# Side-chain swaps in a nanobody against a bacterial RelE/StbE toxin

The target was a bacterial type II toxin-antitoxin system mRNA interferase toxin of the RelE/StbE family.

Target sequence: MRQSVFTNKFRKDYKLCAKRGWRLGRLQNAIRLIENDADVPDALRPHKLAGAYSGYWECHIAPDWLLIYWLDDEANTVVFERTGSHADLFG

Starting nanobody, numbered sequentially along the chain: QVQLQESGGGLVQAGGSLRLSCAASGSLINVDVMGWYRQAPGKQRELVAAIDFVGITDYANSVKGRFTISRDNAANTVYLQMNSLKPEDTAVYYCNVFADSPSTGLRLYWGQGTQVTVSS

Folding the sequences together gives this model.
Amino acid sequence: MRQSVFTNKFRKDYKLCAKRGWRLGRLQNAIRLIENDADVPDALRPHKLAGAYSGYWECHIAPDWLLIYWLDDEANTVVFERTGSHADLFG
Amino acid sequence: QVQLQESGGGLVQAGGSLRLSCAASGSLINVDVMGWYRQAPGKQRELVAAIDFVGITDYANSVKGRFTISRDNAANTVYLQMNSLKPEDTAVYYCNVFADSPSTGLRLYWGQGTQVTVSS
């Protein structure tokens, strides 16, 4: 099981999701699943990002609700970088 | 330091009710999401219910209509009212909070767990 680290950008994104009335329990459950040493479930559709986010992973909490993170295997940690809609993160 | 203390578990007959509570204490700035997970022997830990600071809830399909999550923001305490209990609800129930602390920043915190046993 990995230790979670949350960036300041993630904290701001997350508060915006809360303001929109999004179901934060789903985000918390996705975070829990990614903390496990097992592969992230296919239902979250995890995949690697390219370009400016090279080295990061993306998964889907809901159809337009993304979670961006990266894995620090040496520190046994997962760093949660961003969350929100595609427009929030890339637009 | 942040500590979570679960209570309210125990042995109950099928069809009965239990009320779990969990208080978050320590150096906290805010407690954004509080929830309950459960783990039965030989099974993975699963989400039961979650509630955010404005009261938006989420429930596992297996407990909808039977379980109700609520919170007291002034006391940083979350509750799980469990009605119509079934033997398959038998598990260790873990409190979980997503909260900010001056010492650690934003983190997921876990309780030690409270046993719920539902006999037929």
């Amino acid at each position: 099981m990995r230790q979670s680290v949350f960036t300041n950008k993630f904290r701001k994104d997350y508060k915006l999701c809360a303001k929109r009335g999004w179901r934060l329990g789903r985000l918390q459950n996705a975070i829990r699943l990614i903390e496990n040493d097992a592969d992230v479930p296919d239902a979250l559709r995890p995949h690697k990002l390219a370009g400016a986010y090279s080295g990061y992973w993306e998964c889907h909490i809901a159809p337009d609700w993304l979670l961006i993170y990266w894995l620090d295997d040496e520190a046994n940690t997962v760093v949660f970088e961003r969350t929100g809609s595609h427009a929030d993160l890339f637009g | 330091q942040v500590q979570l203390q679960e209570s309210g578990g125990g042995l109950v007959q099928a069809g009965g009710s239990l009320r779990l509570s969990c208080a978050a204490s320590g150096s906290l700035i805010n407690v954004d999401v509080m929830g309950w997970y459960r783990q039965a022997p030989g099974k993975q830990r699963e989400l039961v219910a979650a509630i955010d600071f404005v009261g938006i809830t989420d429930y596992a399909n297996s407990v909808k209509g039977r379980f109700t999550i609520s919170r007291d923001n002034a006391a940083n305490t979350v509750y799980l009212q469990m009605n119509s209990l079934k033997p398959e609800d038998t598990a260790v129930y873990y409190c979980n909070v997503f909260a900010d602390s001056p010492s650690t920043g934003l983190r997921l915190y876990w309780g030690q767990g409270t046993q719920v046993t539902v006999s037929s």

All structures and binding outcomes described here were predicted computationally; none were measured.

## 1. V33I, D52S, F53G

These swaps replaced binder Val33 in CDR1, which touched target Leu24 and Gln28, and Asp52 and Phe53 in CDR2, which met target Leu24 and Ala18, respectively. The mutant ranked far worse than the starting design, which remained the incumbent. It could not be placed reliably on the target. Shrinking the CDR2 residues may have removed needed packing.

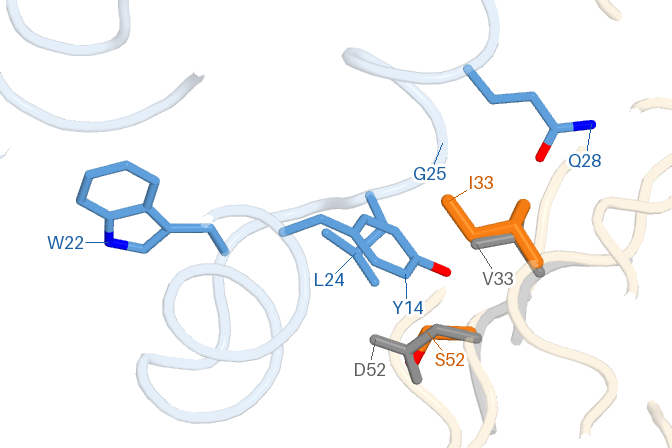
V33I and D52S overlaid on the earlier pose near target Leu24 and Gln28, with old side chains gray, new ones orange and target residues blue. Throughout, dashed lines are the polar contacts of just the one model drawn; only those that persist from model to model count as bonds in the text.

## 2. V33A, D100T

Binder Val33 lay against target Leu24 and Gln28, while Asp100 in CDR3 formed a salt bridge with target Arg11. Swapping in alanine and threonine was predicted to weaken binding greatly. No dependable complex emerged. Lost nonpolar surface, lost charge pairing or both could have been responsible.

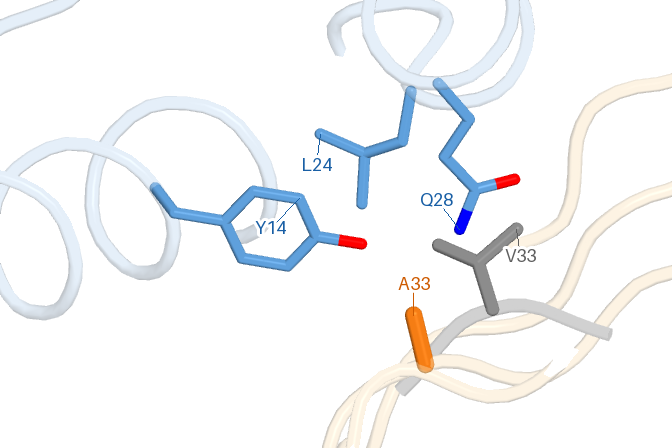
V33A beside target Tyr14, Leu24 and Gln28.

## 3. F98V, R107T

Both swaps fell in CDR3, where Phe98 sat among target Phe6, Tyr14, Gln28 and Ile31, and Arg107 grazed target Gln3 and Phe6. Predicted affinity decreased sharply, and the binding mode became uncertain. Short, β-branched valine probably could not fill this largely hydrophobic patch, although its effect was not isolated.

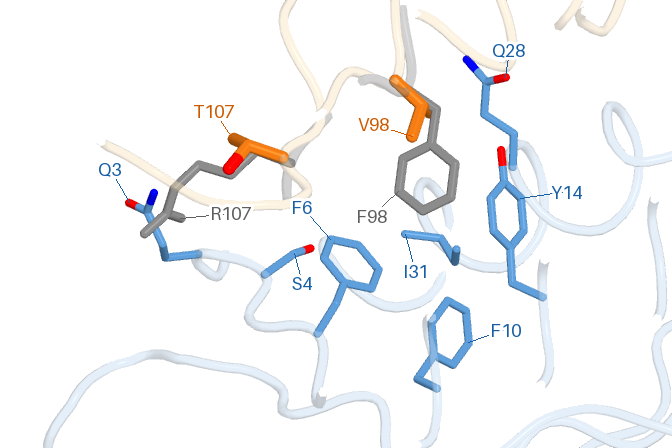
F98V and R107T overlaid on the earlier pose near target Gln3, Phe6, Tyr14 and Ile31.

## 4. F98W, L106F

Larger aromatics replaced binder Phe98, in the same patch, and Leu106, which touched target Phe6. This mutant ranked about level with the incumbent and was not kept. Trp98 additionally reached target Phe10 and Leu27, and Phe106 added target Arg11 and Tyr14. The patch apparently had room for more bulk without rewarding it.

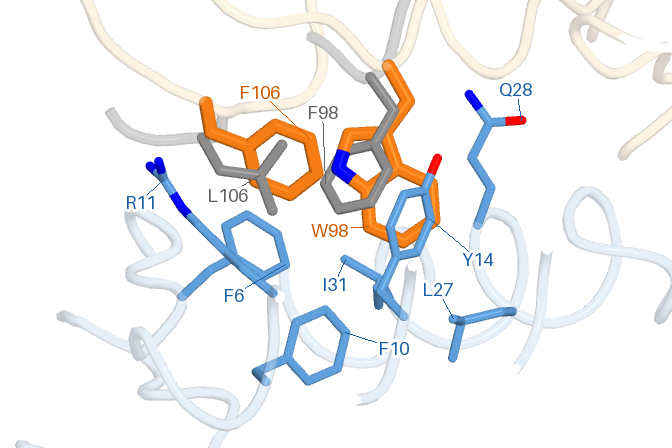
F98W and L106F among target Phe6, Phe10, Arg11, Tyr14 and Leu27.

## 5. D58W, L106A

Tryptophan replaced binder Asp58, the CDR2 salt-bridge partner of target Arg26, and alanine replaced binder Leu106 beside target Phe6. The pair was predicted to impair binding severely. With no trustworthy pose to inspect, the missing carboxylate and reduced hydrophobic cover were both plausible causes.

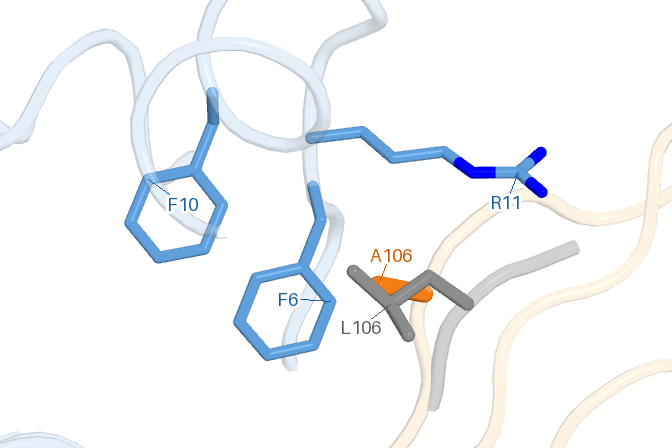
L106A overlaid on the earlier pose near target Phe6, Phe10 and Arg11.

## 6. F53Y, F98L, L106I

Before these swaps, binder Phe53 touched target Ala18, while binder Phe98 and Leu106 shared the patch around target Phe6. Predicted affinity was essentially unchanged, and the incumbent stayed.

Tyr53 made no consistent contact, Leu98 retained target Tyr14 and Gln28, and Ile106 met target Phe6, Arg11 and Tyr14. Binder Leu108 reached target Glu35, but binder Tyr37 lost its hydrogen bond to target Asn29, and the Asp58 bridge to target Arg26 disappeared. Gains and losses may have offset each other.

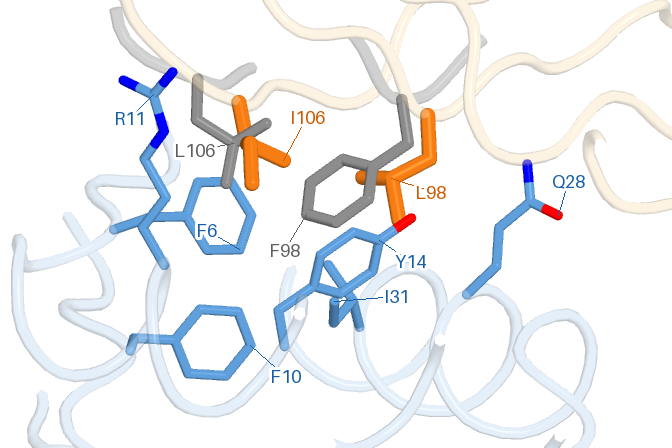
F98L and L106I near target Phe6, Arg11, Tyr14 and Gln28.

## 7. L108I

Binder Leu108 in CDR3, resting on Gln28 and Ile31 of a target helix, became isoleucine. The mutant ranked better and became the incumbent. Ile108 kept those contacts and added target Arg32. Because the two residues are isomers, the gain likely reflected shape, with branching nearer the backbone fitting the helix surface more closely.

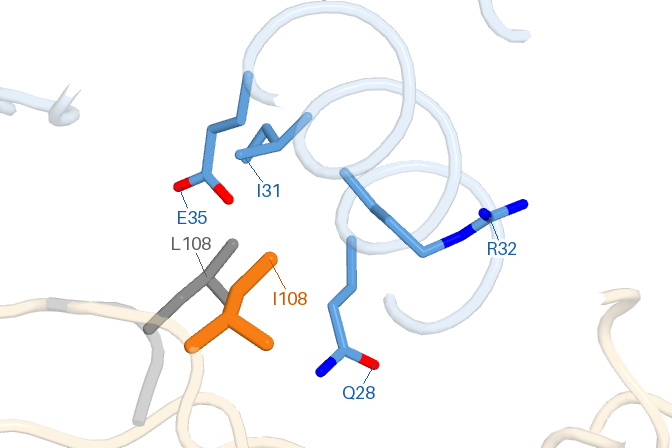
L108I against target Gln28, Ile31, Arg32 and Glu35.

## 8. I56N, F98L

The swaps altered binder Ile56, against target loop residues Gly21 and Arg23, and binder Phe98, then touching target Phe6, Gln28 and Ile31. Together they were predicted to strengthen binding, and both were carried forward.

Asn56 kept the loop contacts and hydrogen-bonded to the backbone of target Ala18 and Trp22, while Leu98 touched target Phe6 and Tyr14. Binder Asp52 gained a hydrogen bond to the target Leu24 backbone, and binder Phe53 and Val54 reached target Lys15 and Ala18, respectively. Binder Ile108 lost target Gln28 and Arg32. An amide plausibly suited the exposed backbone where the target helix ends, though neither swap was tested alone.

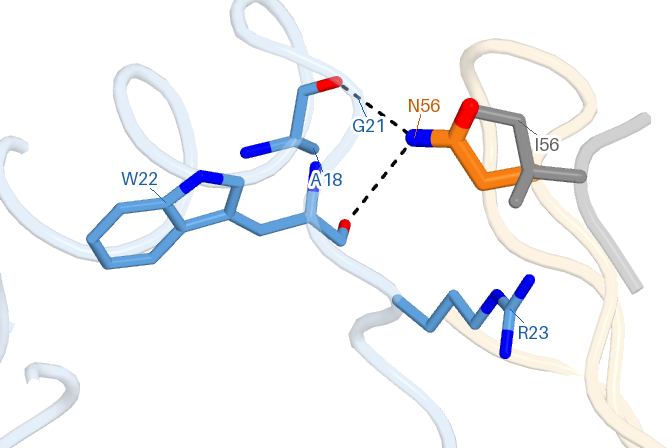
I56N beside target Ala18, Gly21, Trp22 and Arg23.

## 9. A50T, D52H, L106K

Of the binder residues swapped, Ala50 skimmed target Gly25, Asp52 hydrogen-bonded to the target Leu24 backbone, and Leu106 covered target Phe6, Arg11 and Tyr14. A large decrease in predicted affinity followed, with no reliable docking. Larger CDR2 residues may have crowded the target backbone, and lysine would have brought positive charge near target Arg11.

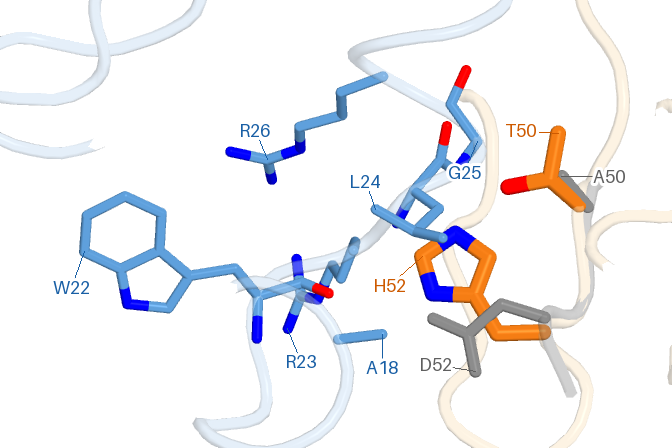
D52H and A50T overlaid on the earlier pose near target Arg23, Leu24 and Gly25.

## 10. D32W, F53V, L106M

This mutant replaced binder Asp32, hydrogen-bonded to target Tyr14; Phe53, against target Lys15, Ala18 and Leu24; and Leu106, over target Phe6, Arg11 and Tyr14. Its rank hardly differed from the incumbent's, and it was set aside.

Trp32 lay across target Tyr14, Lys15 and Ala18, Val53 only brushed target Leu24, and Met106 added target Phe10. Binder Asn56 traded its backbone partner Ala18 for target Gly21, and binder Val54 left target Ala18. The indole may have compensated by covering surface that Phe53 vacated.

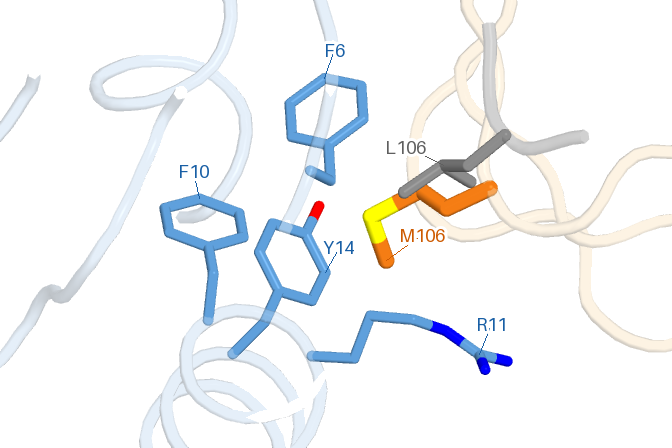
L106M among target Phe6, Phe10, Arg11 and Tyr14.

## 11. T57P, D58Y, I108R

Before the swaps, the binder Thr57 backbone hydrogen-bonded to target Arg23, binder Asp58 paired with target Arg23 and Arg26, and binder Ile108 touched target Ile31. The mutant ranked far worse and yielded no credible complex. Removing an acid and adding arginine probably suited this basic surface poorly, and proline could have disturbed the backbone.

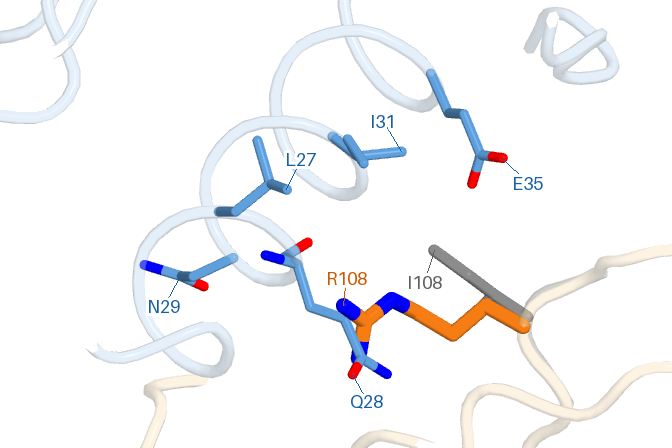
I108R overlaid on the earlier pose near target Gln28, Ile31 and Glu35.

## 12. V33G

Glycine replaced binder Val33, which nestled against target Leu24 and Gln28. This swap alone was predicted to impair binding greatly. The nanobody's placement became uncertain, suggesting that position 33 needed a side chain to fill space at the interface or to steady CDR1.

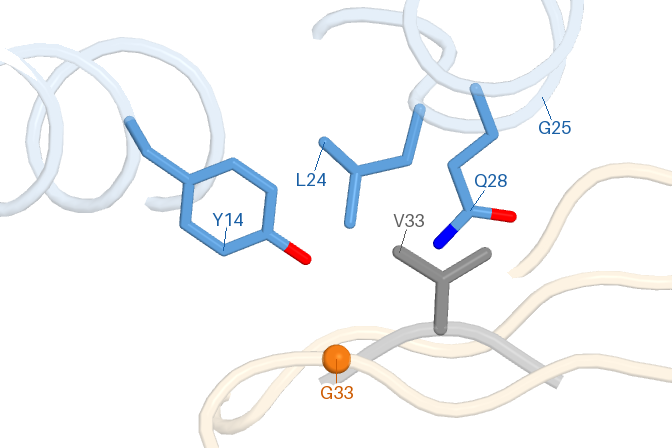
V33G near target Tyr14, Leu24, Gly25 and Gln28.

## 13. A50Q, D52L

Binder Ala50, just reaching target Gly25, became glutamine, and binder Asp52, bonded to the target Leu24 backbone, became leucine. Predicted affinity decreased steeply. No convincing pose was obtained. Glutamine may have been too long for the gap, and leucine's side chain cannot hydrogen-bond.

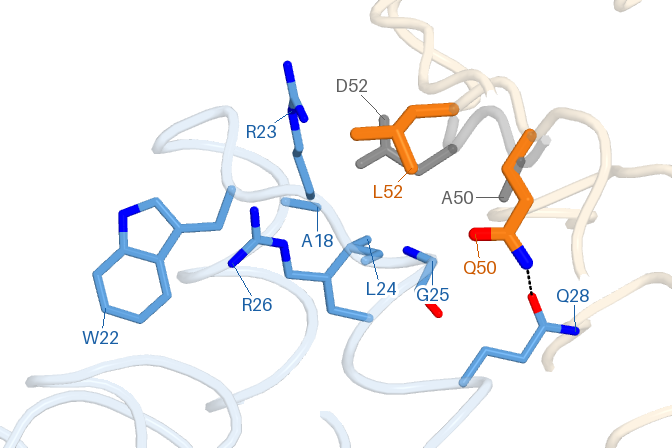
D52L and A50Q near target Arg23, Leu24, Gly25 and Arg26.

## 14. V54A, T57S, V97L

The swaps involved binder Val54, against target Ala18 and Lys19; Thr57, whose backbone bonded to target Arg23; and Val97, in marginal contact with target Gln28. The result ranked far worse.

Ser57 and Leu97 behaved like their predecessors, but Ala54 lacked a stable contact. Binder Asp52 lost its hydrogen bond and binder Phe53 lost target Lys15 and Leu24, although binder Leu106 gained target Phe10. Loosening of CDR2 was a plausible cause, but could not be assigned to one swap.

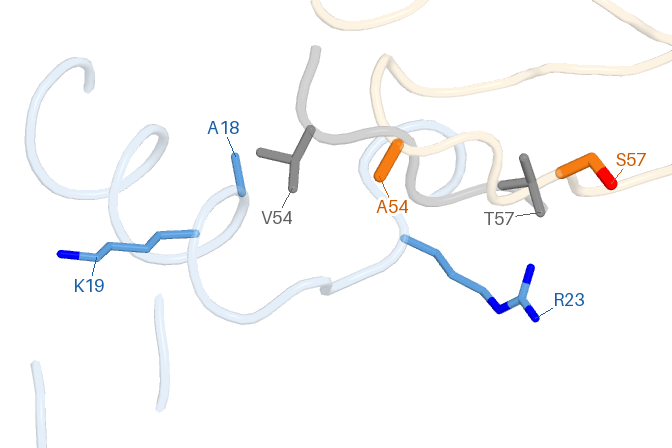
T57S and V54A near target Ala18, Lys19 and Arg23.

## 15. V33I, L98F, D100E

This mutant changed binder Val33, against target Leu24 and Gln28; Leu98, against target Phe6 and Tyr14; and Asp100, paired with target Arg11. It was predicted to improve binding and became the incumbent.

Ile33 kept the same neighbors, Glu100 preserved the salt bridge, and the restored Phe98 added target Gln28. Binder Ile108 also regained Gln28, while binder Asp52 and Asn96 lost hydrogen bonds to target Leu24 and Gln28, respectively. Slightly larger residues of similar chemistry may have filled the interface better, though their separate contributions remained unknown.

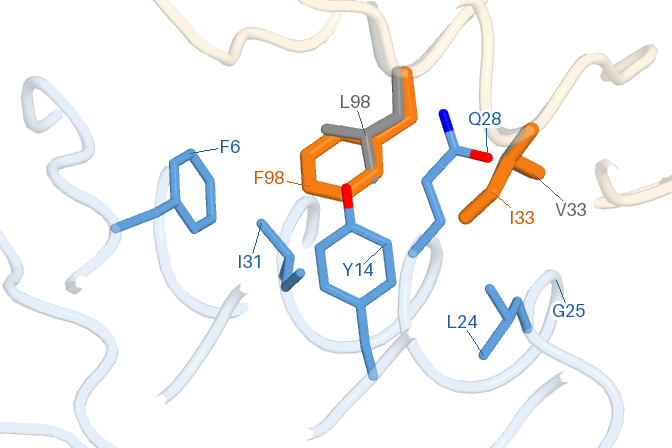
L98F and V33I among target Phe6, Tyr14, Leu24 and Gln28.

## 16. F53M, L106I

Methionine replaced binder Phe53 beside target Lys15 and Ala18, and isoleucine replaced binder Leu106 over target Phe6, Arg11 and Tyr14. The swaps were predicted to weaken binding greatly.

Met53 added target Tyr14 and Leu24, and Ile106 kept its partners. However, binder Val54 lost target Lys19, and binder Ile108 lost target Gln28 and Ile31. The nanobody may have shifted, but the contacts did not fully explain so large a drop.

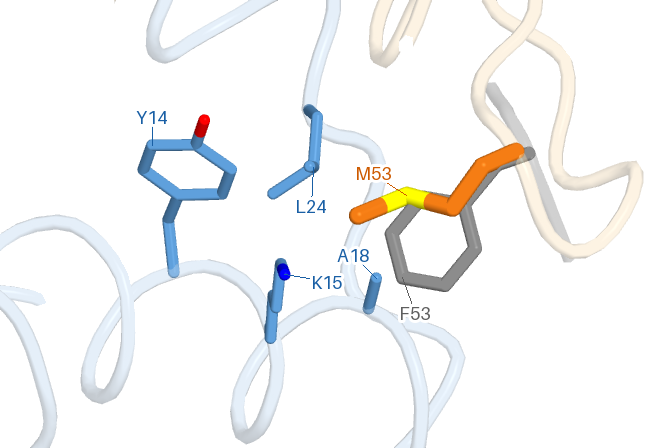
F53M beside target Tyr14, Lys15, Ala18 and Leu24.

## 17. N96Y

Binder Asn96 in CDR3, now only grazing target Gln28, became tyrosine. The mutant ranked far worse. Tyr96 pressed against Gln28, the binder Arg45 backbone bonded to target Arg32, and binder Leu47 and Asp58 reached target Gly25. Meanwhile, binder Phe53 and Val54 lost target Ala18, and Val54 also lost target Lys19. The ring may have acted as a wedge, tilting CDR2 off that helix.

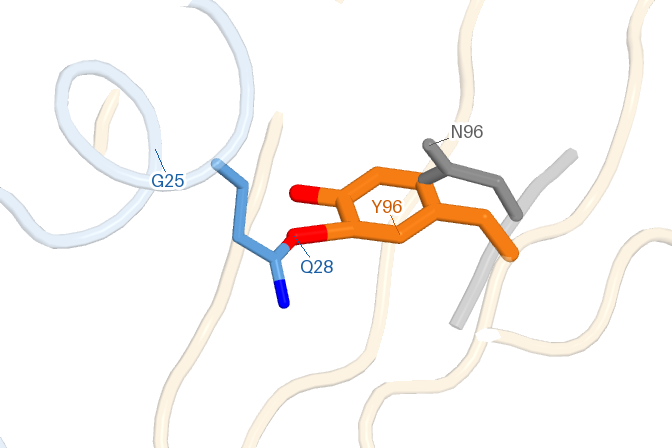
N96Y near target Gly25 and Gln28.

## 18. A50F, D52S

Phenylalanine replaced binder Ala50 near target Gly25, and serine replaced binder Asp52 against target Leu24. Predicted affinity decreased drastically, and no well-defined complex formed. A phenyl ring may not have fitted so near the target backbone, though losing the aspartate could equally have mattered.

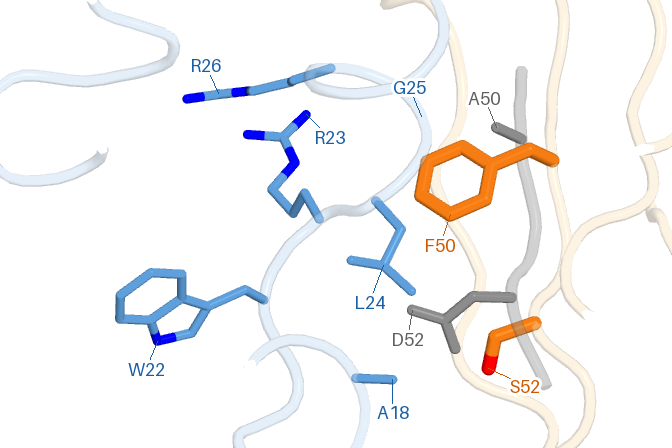
A50F and D52S near target Arg23, Leu24, Gly25 and Arg26.

## The final design and what the predictions favored

The best design was mutant 15, which carried V33I, I56N, D100E and L108I, with position 98 returned to phenylalanine. It ranked far better than the start.

Final sequence: QVQLQESGGGLVQAGGSLRLSCAASGSLINVDIMGWYRQAPGKQRELVAAIDFVGNTDYANSVKGRFTISRDNAANTVYLQMNSLKPEDTAVYYCNVFAESPSTGLRIYWGQGTQVTVSS

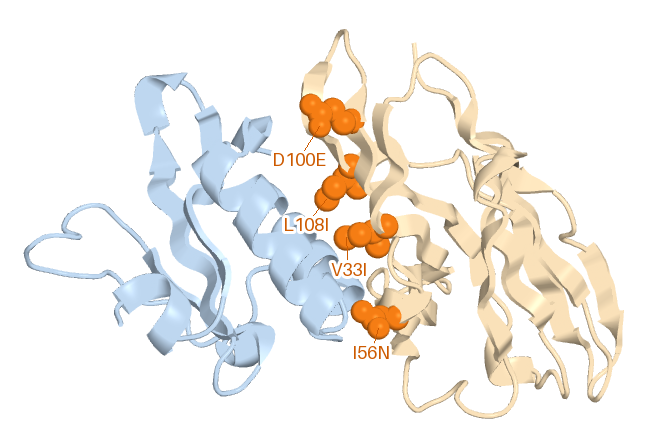
The final complex, with the target pale blue, the binder pale orange and side chains differing from the start as orange spheres.

The predictions favored hydrophobic binder residues at 33, 98, 106 and 108, covering target Phe6, Tyr14, Leu24, Gln28 and Ile31. Isoleucine at 108 was the only gain traced to a single swap. In combinations, position 33 accepted valine or isoleucine, 98 accepted leucine, phenylalanine or tryptophan, and 106 accepted several sizeable nonpolar residues.

Around this core, they favored binder acids at 58 and 100, facing target Arg23, Arg26 and Arg11, and asparagine at 56 for the backbone of target Ala18 and Trp22. Binder Phe53 and Val54 covered the helix around target Ala18, binder Asp32 bonded to target Tyr14, and framework Tyr37 and Trp110 flanked target Arg32.

The clearest things to avoid were glycine at binder position 33 and tyrosine at 96. Mutants that enlarged Ala50, replaced Asp52, shrank Val54, removed the acid at 58 or 100, or put positive charge at 106 or 108 also ranked far worse, though always alongside other swaps. Overall, the predictions favored closely fitted nonpolar side chains bordered by acids and hydrogen-bonding groups.